# Minibinder design against a bacterial sugar phosphate isomerase/epimerase

Target, a bacterial sugar phosphate isomerase/epimerase (possibly one domain of it): MRYSIATVCLSGTLETKIAAISKAGFGFIEIFENDLVTSKNSPEAIAAMICDAGLETIVYQPFRDFEGLTGKLRAKAFDRAERKFDLMTRLGTDLLMVCSSVHPAATPGISQVADDLHELGERAAQRNMRVAYEALGWSHVISDYRDSWEAVRRANHPALGLCLDTFHIYSRQTEIDSIANIPGEKIFLVQIADAPKLSMRRSSFVSWSDRRYITPGTDIDPVMRRVPKTLSNS

Starting minibinder: ETELEEFKKAMNFMLKFAELLKAVGVSAELLEGFLAKFEMFPESFFRELGDDPEDKEEKLKIYEEVKKRMEKIIKEAE

The two are predicted to dock like this:
Amino acid sequence: MRYSIATVCLSGTLETKIAAISKAGFGFIEIFENDLVTSKNSPEAIAAMICDAGLETIVYQPFRDFEGLTGKLRAKAFDRAERKFDLMTRLGTDLLMVCSSVHPAATPGISQVADDLHELGERAAQRNMRVAYEALGWSHVISDYRDSWEAVRRANHPALGLCLDTFHIYSRQTEIDSIANIPGEKIFLVQIADAPKLSMRRSSFVSWSDRRYITPGTDIDPVMRRVPKTLSNS
Amino acid sequence: ETELEEFKKAMNFMLKFAELLKAVGVSAELLEGFLAKFEMFPESFFRELGDDPEDKEEKLKIYEEVKKRMEKIIKEAE
Repeated sequence: MRYSIATVCLSGTLETKIAAISKAGFGFIEIFENDLVTSKNSPEAIAAMICDAGLETIVYQPFRDFEGLTGKLRAKAFDRAERKFDLMTRLGTDLLMVCSSVHPAATPGISQVADDLHELGERAAQRNMRVAYEALGWSHVISDYRDSWEAVRRANHPALGLCLDTFHIYSRQTEIDSIANIPGEKIFLVQIADAPKLSMRRSSFVSWSDRRYITPGTDIDPVMRRVPKTLSNS
Repeated sequence: ETELEEFKKAMNFMLKFAELLKAVGVSAELLEGFLAKFEMFPESFFRELGDDPEDKEEKLKIYEEVKKRMEKIIKEAE
């Protein structure tokens, strides 16, 4: 099976989620950080369970509130990034997904975002890792995929690319013809919006701006579809 | 805008997204993965208590047409 599902889209313990994903016939798993850090098992034990289930971890997510900071806050953001890379090494995965910042102190500015992402890409590359940057529809820093592409393009780093999420693009009603301007090899991850089950009115593809979505272990049915790293042009 | 019209817009968005991914040179394997995920959870696109049966039938028809066009996109990428 050449596609994956994010553990945030399921309820229960991480161990239960691994078993369910394997039974459903997926070949890949996208690890939501909160599932890992709240697990009773070590990252190495989780990695062994994933391997024993016949799965491969294609992305570790999300890294939030990283870019657009200065001074001590910026230094702390990079220290947080190094701690994510440490966990990724123990888990056995090499792609970090970064969501555009909603940090109150973060300021918009594509040139600073590009500088921050370039340095992050350099640090990832030193560990043989990559970074996929995603524009969140509600970020005051970057909320439009066209601006996230401009930031990644200006950063110009081989370990840095994009995550395109159909939910954030569709929910903002942004035209998608400009995707034709993005080199396919810079698209590291594609995430697919899922339909809500019972709680989302008016939207068949908007699933998780819902509070139930962001509370892991709640009985919410939306499933996010994602494309495995091994199917990208990287 | 009606629920059916919103569904049709979402389906056409997904199809155009797949066409653009192909156009920028993402692999046939990525496009196959995209279609497989699109197919694996069809209930994600139709699930709603109290759906009008005529709306459900029309949604299925639209879904199947979009699926066929995605399959063609993948074949052309090979």

All structures and effects on binding described here were predicted by computer, and none was measured in a laboratory.

## 1. p.Lys16Ile and p.Phe38Asp

With p.Lys16Ile and p.Phe38Asp, the variant was expected to be a much weaker binder than its parent, the starting design. Lys16, in the binder's first helix, had rested against target Ile176 and formed a salt bridge with target Asp177. Phe38, in the second helix, had no consistent target contact.

The variant could not be placed reliably on the target. Isoleucine cannot form the salt bridge, and aspartate put a charge where an aromatic ring may have supported the binder's fold. Either could have been responsible, and neither was kept.

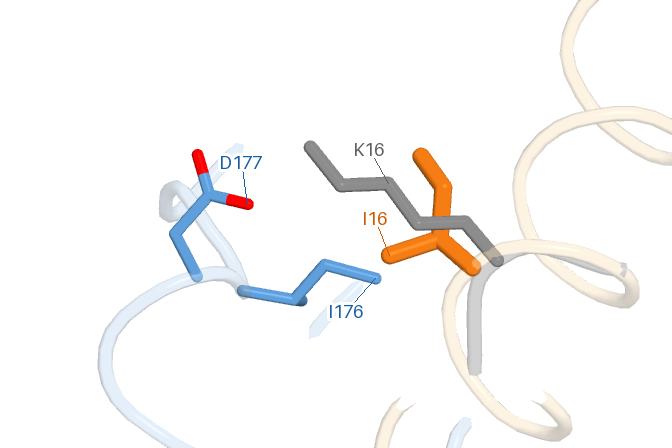
The p.Lys16Ile substitution, overlaid on the parent's pose near target Ile176 and Asp177, with the old side chain gray, the new one orange and target residues blue. Dashes in these pictures mark polar contacts in a single prediction; the text goes by what most predictions agree on, which may be fewer bonds.

## 2. p.Met14Leu and p.Pro42Gln

Combining p.Met14Leu and p.Pro42Gln gave what was expected to be a stronger binder. In the first helix, Leu14 preserved methionine's contacts with target Thr166 and Ile192 and also reached Leu198. Position 42, in the second helix, made no lasting contact with either side chain. The binder shifted, so that its Ser44 hydrogen-bonded to target Asp194 and its Glu48 met target Lys197.

Leucine may have suited this largely nonpolar patch, while removing proline may have let the second helix settle differently. Their contributions were not separated, and both passed into the new parent.

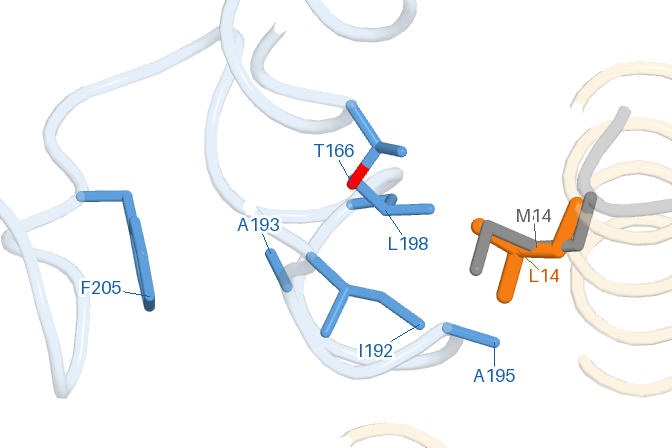
The p.Met14Leu substitution beside target Thr166, Ile192 and Leu198.

## 3. p.Leu20Ile and p.Phe38Leu

The variant carrying p.Leu20Ile and p.Phe38Leu was expected to bind more weakly than the parent. Ile20, in the first helix, retained leucine's contacts with target Ile176 and Ile179 and added Ala180. Phe38 lay against target Ile192 in this parent, and Leu38 lost that contact.

As the pose moved, binder Phe17 gained target Ile176, but binder Ala10, Leu14 and Val26 parted from target Tyr170, Ile192 and Gly184, respectively. Both substitutions preserved hydrophobic character, which suggested that side-chain shape also mattered at one or both sites. The parent was retained.

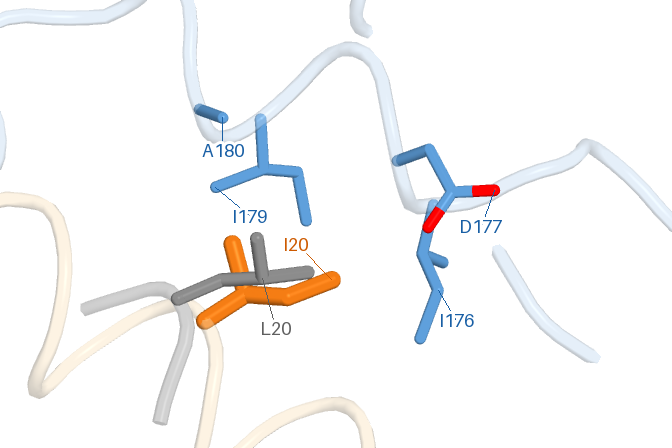
The p.Leu20Ile substitution next to target Ile176, Ile179 and Ala180.

## 4. p.Leu14Gln

On its own, p.Leu14Gln produced a variant expected to be a far weaker binder. Leu14 had nestled among target Thr166, Ile192 and Leu198, whereas glutamine left no trustworthy binding arrangement.

Glutamine's amide needs water or hydrogen-bonding partners, and its side chain may have been too short to carry that group clear of the mostly nonpolar surroundings. The loss could be assigned to this substitution alone, and Leu14 stayed.

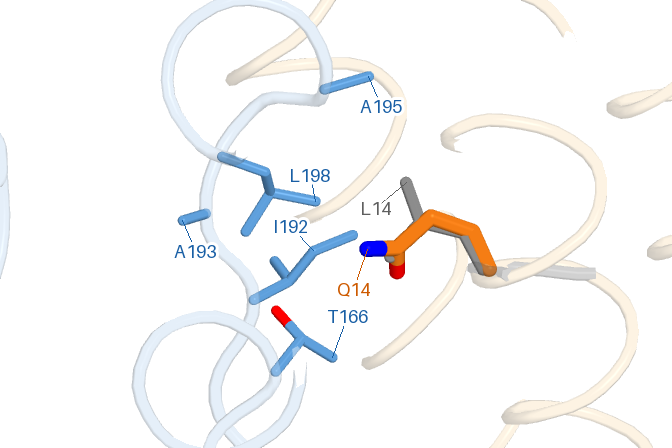
The p.Leu14Gln substitution, superimposed on the parent's pose among target Thr166, Ile192 and Leu198.

## 5. p.Phe7Leu and p.Phe13Val

A much weaker binder was expected from p.Phe7Leu with p.Phe13Val, both in the first helix. Phe7 had touched target Pro196, a contact Leu7 did not hold. Phe13 had spanned target Thr166, Ile169, Tyr170 and Ile176, while Val13 reached only Tyr170.

Binder Phe17 picked up target Ile169 in the altered pose, but binder Lys9 lost its hydrogen bond to target Gln173, and binder Phe45 left target Asp194. Valine was probably too small to cover the surface beneath the ring, although position 7 may have shared the cost. Both substitutions were dropped.

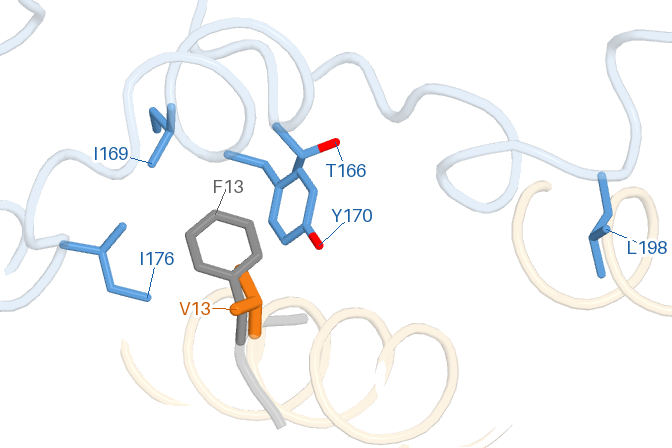
The p.Phe13Val substitution facing target Thr166, Ile169, Tyr170 and Ile176.

## 6. p.Leu20Phe and p.Glu48Asp

Together, p.Leu20Phe and p.Glu48Asp were expected to make the design a far weaker binder. Leu20 had fitted against target Ile176 and Ile179, and Glu48, in the second helix, had formed a salt bridge with target Lys197. No dependable pose emerged for the variant.

Phenylalanine may have crowded a site suited to leucine's shape, in keeping with the setback when isoleucine was tried there. Aspartate kept the charge at position 48 but shortened its reach. Neither explanation was tested alone, and the parent stood.

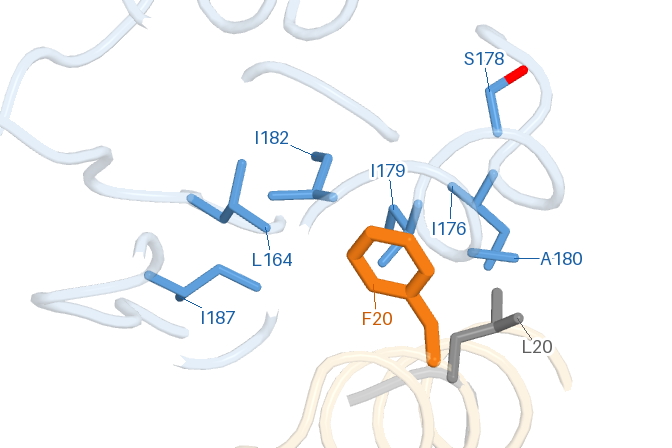
The p.Leu20Phe substitution, placed on the parent's pose near target Ile176, Ile179 and Ala180.

## 7. p.Glu29Asp and p.Glu32Lys

Introducing p.Glu29Asp and p.Glu32Lys into the second helix yielded a variant expected to be a stronger binder. Asp29 gave up the salt bridge that Glu29 had made with target Arg2, and position 32 had no regular target partner before or after. The pose changed, and binder Glu48 lost its packing against target Lys197.

These contacts did not explain the gain. Reduced negative charge or altered interactions within the helix might have helped, and the Arg2 salt bridge appeared dispensable. Both substitutions were carried forward.

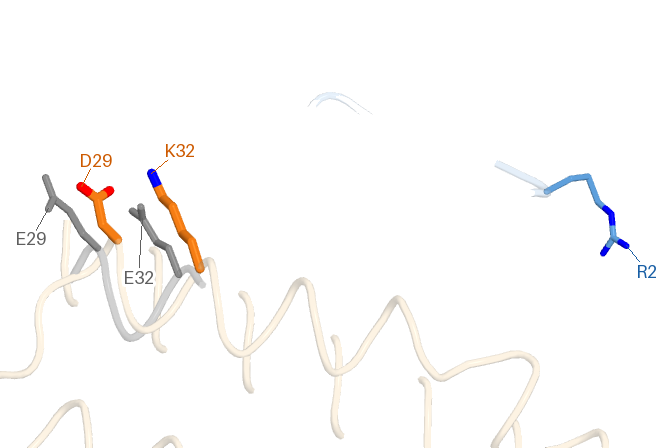
The p.Glu29Asp and p.Glu32Lys substitutions, shown with target Arg2.

## 8. p.Ala23Lys

The single substitution p.Ala23Lys was expected to make a stronger binder. Ala23, near the end of the first helix, had no persistent contact with the target, and Lys23 only grazed target Ala180 in a shifted pose.

So light a touch hardly accounted for the result. Lysine is well suited to the edge of an interface, where its hydrocarbon stem can lie along the surface while its charge stays in water, but that explanation remained an inference. This variant became the parent.

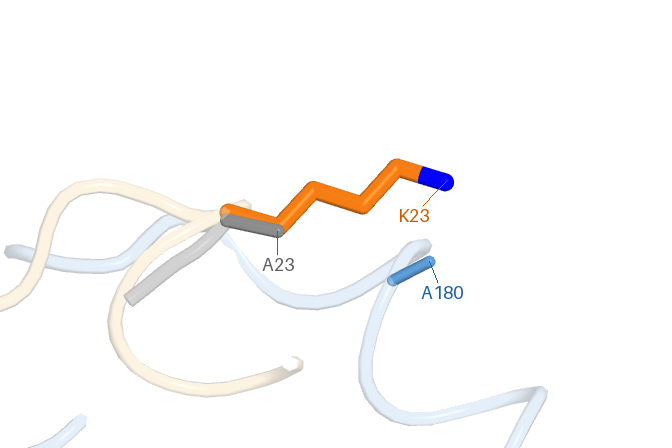
The p.Ala23Lys substitution beside target Ala180.

## 9. p.Phe13Tyr and p.Leu21Trp

With p.Phe13Tyr and p.Leu21Trp in the first helix, the design was expected to be a much weaker binder. Phe13 had covered target Thr166, Ile169, Tyr170 and Ile176, and Leu21 had sat against Val190 in a target strand. The variant had no credible docked position.

Tyrosine's hydroxyl may have lacked room or a partner, and tryptophan may have been too bulky. Along with the valine variant, this suggested a close fit around Phe13, though position 13 was never changed alone. Neither substitution was adopted.

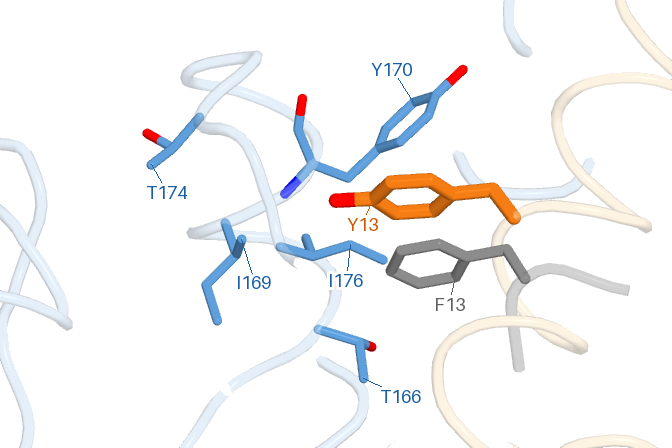
The p.Phe13Tyr substitution among target Thr166, Ile169, Tyr170 and Ile176.

## 10. p.Ser44Asp

A weaker binder was the expected result of p.Ser44Asp. Ser44, in the second helix, no longer had a stable target contact in this parent, and Asp44 made none. The losses appeared at binder Lys37, which in the shifted pose gave up its salt bridge with target Glu30 and its hydrogen bonds to Gln191 and the Val190 backbone.

Because Ser44 had earlier reached target Asp194, repulsion between the aspartates was one possible cause of the movement. Serine was kept.

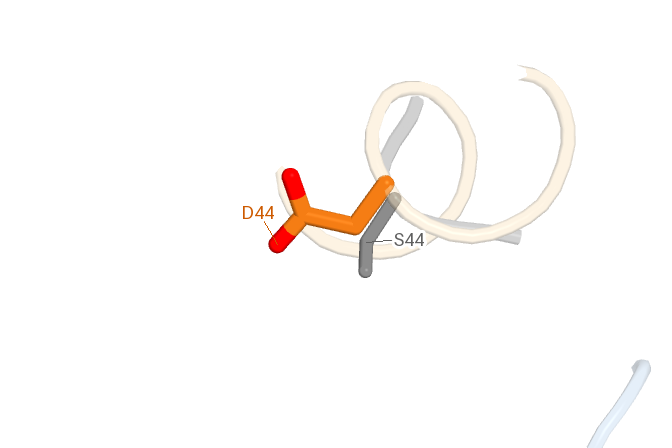
The p.Ser44Asp substitution, with the parent overlaid on the new pose and no target residue close enough to be drawn.

## 11. p.Phe41Leu and p.Phe45Tyr

The pairing of p.Phe41Leu and p.Phe45Tyr was expected to bind about as well as the parent. In the second helix, Leu41 kept the contact with target Ile192 and added Ala193 and Asp194. Tyr45 met target Pro196, where Phe45 had lacked a steady partner.

Meanwhile, binder Phe34 left target Thr166, and binder Lys37 lost its hydrogen bond to target Gln191. Gains along the target loop may have offset these losses. The parent remained in place.

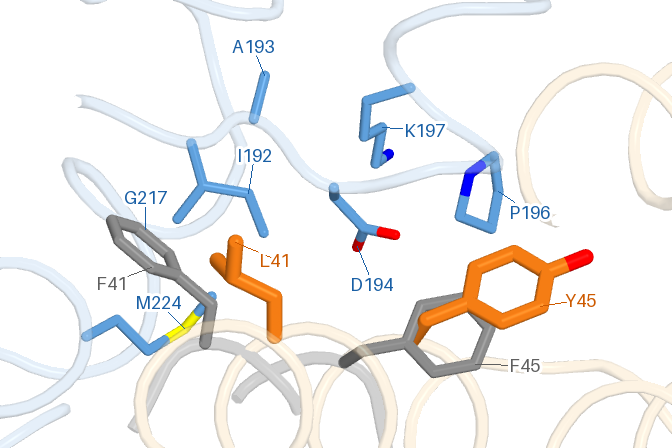
The p.Phe41Leu and p.Phe45Tyr substitutions along target Ile192, Ala193, Asp194 and Pro196.

## 12. p.Leu14Arg and p.Phe41Asn

Expected binding strength was little changed by p.Leu14Arg with p.Phe41Asn. Leu14 had contacted target Thr166 in this parent, whereas Arg14 lay against Ile192 after the binder moved. Asn41 replaced phenylalanine's packing on target Ile192 with glancing contacts to Ile192, Ala193 and Asp194.

Unlike glutamine, arginine may have been long enough to pack with its stem while exposing its polar end, although the parent and the accompanying substitution also differed. Position 41 again appeared tolerant. Neither change was retained.

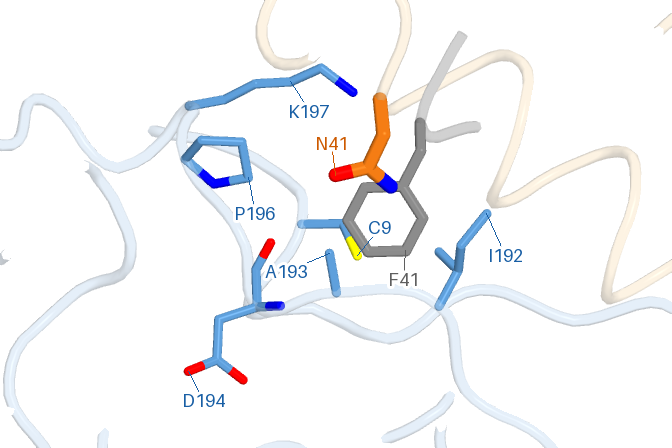
The p.Phe41Asn substitution near target Ile192, Ala193 and Asp194.

## 13. p.Glu3Leu and p.Glu48Gln

The variant with p.Glu3Leu and p.Glu48Gln was expected to be neither a stronger nor a weaker binder. Glu3, early in the first helix, had brushed target Ser199, and Leu3 made no consistent contact. Glu48 had no steady partner by this stage, while Gln48 lightly touched target Pro196 and Lys197 in a shifted pose.

Both sites appeared peripheral in this parent, with neither negative charge evidently essential. The parent was left unchanged.

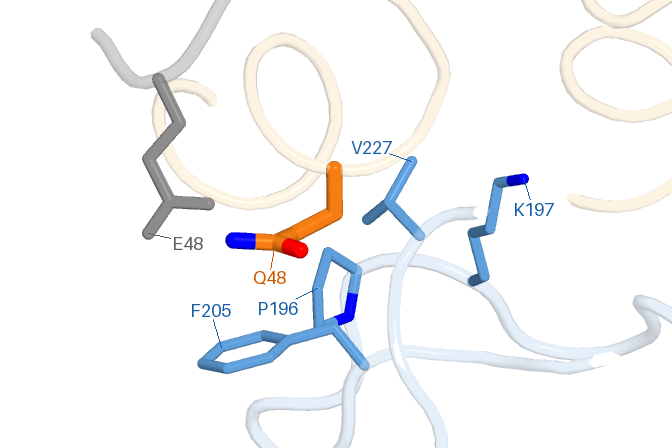
The p.Glu48Gln substitution near target Pro196 and Lys197, with the parent overlaid on the new pose.

## 14. p.Glu3Asp and p.Phe38Ile

Making p.Glu3Asp and p.Phe38Ile together gave what was expected to be a far weaker binder. Position 3 exchanged a faint contact with target Ser199 for one with Met200. Ile38 still met target Ile192, as phenylalanine had, but the pose moved and binder Lys37 lost its hydrogen bond to target Gln191.

These modest changes did not explain so large a drop. Every variant replacing Phe38 had fared worse, hinting that its ring helped position the second helix, but each carried another substitution. This pair was discarded.

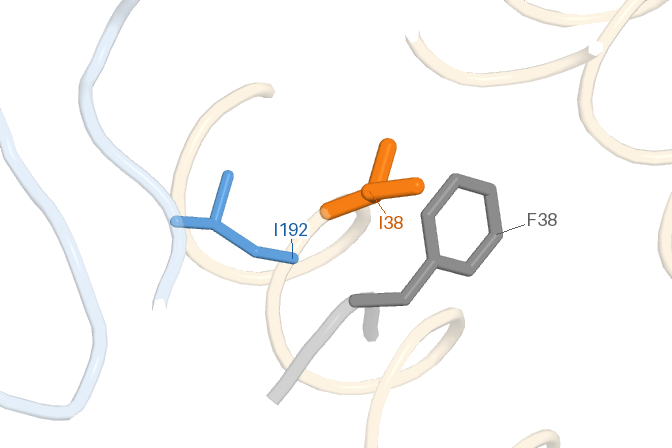
The p.Phe38Ile substitution against target Ile192.

## 15. p.Phe7Asp and p.Lys8Ala

The first-helix substitutions p.Phe7Asp and p.Lys8Ala were expected to leave a much weaker binder. Neither original residue had a lasting target contact in this parent. Asp7 gained a hydrogen bond to target Ser199, while Ala8 remained unengaged.

In the new pose, binder Leu20 touched target Asp177, but Val26, in the binder's loop, lost target Gly184 and Ile187. Binder Lys37 also lost its hydrogen bond to the target's Val190 backbone. Phe7 may have supported the binder's own packing, consistent with the poor showing of the Leu7 variant, though neither change was isolated. Both substitutions here were rejected.

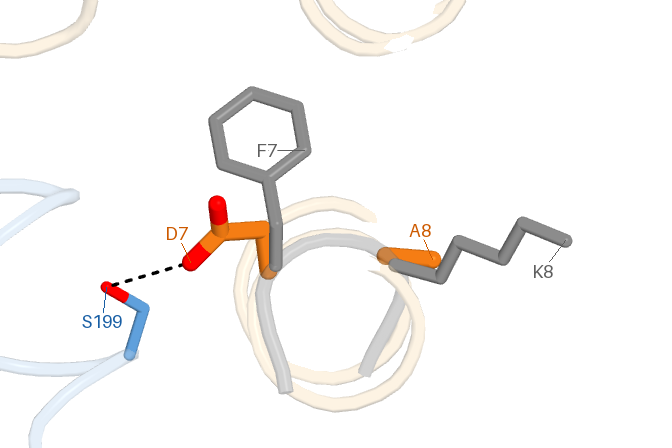
The p.Phe7Asp and p.Lys8Ala substitutions with target Ser199, shown with the parent overlaid on the new pose.

## The final design and what the target favored

Variant 8 was the best overall, carrying p.Met14Leu, p.Ala23Lys, p.Glu29Asp, p.Glu32Lys and p.Pro42Gln. It was expected to be a much stronger binder than the starting design, and its interface was predicted with confidence.

Final sequence: ETELEEFKKAMNFLLKFAELLKKVGVSADLLKGFLAKFEMFQESFFRELGDDPEDKEEKLKIYEEVKKRMEKIIKEAE

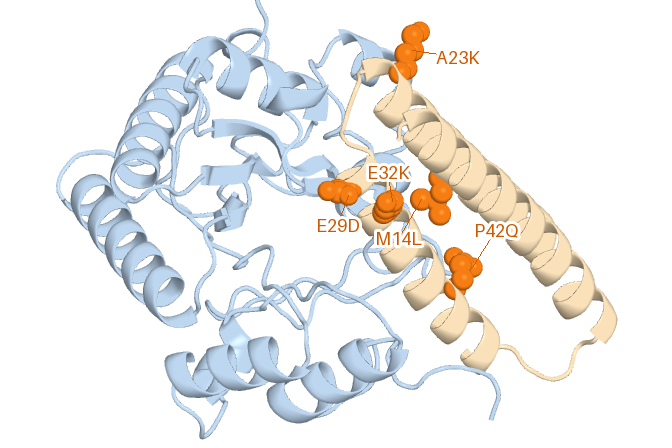
The final complex, with the target pale blue, the binder pale orange and side chains that differ from the starting design shown as orange spheres.

The predictions favored a fitted hydrophobic face on the binder's first helix. Phe13 covered target Thr166, Ile169, Tyr170 and Ile176, while Leu20 met Ile176 and Ile179. Phe17 bridged the target's helices and its strand residues Leu164 and Val190, with Leu21 also on Val190 and Leu14 on Thr166. Binder Val24 and Val26 extended this face toward target Ala180, Gly184 and Ile187, with a backbone hydrogen bond from Val24 to Gly184.

On the second helix, binder Leu30 and Phe34 lay on target Val190, and Phe34, Phe38 and Phe41 gathered around target Ile192. The favored designs also kept lysines at binder position 16, paired with target Asp177, and position 37, which engaged target Glu30, Gln191 and the Val190 backbone. Several binder positions, including Phe17, Phe34 and Lys37, were never varied, so their importance rested on contacts alone.

Single substitutions supported lysine at binder position 23 and argued against glutamine at 14 and aspartate at 44. Paired substitutions gave less certain grounds to preserve Phe7, Phe13, Lys16, Leu20, Leu21 and Phe38, and suggested room for variation at 41, 45 and 48. Overall, the predictions favored keeping the central side-chain shapes and varying the edges, without trading established packing for an extra peripheral contact.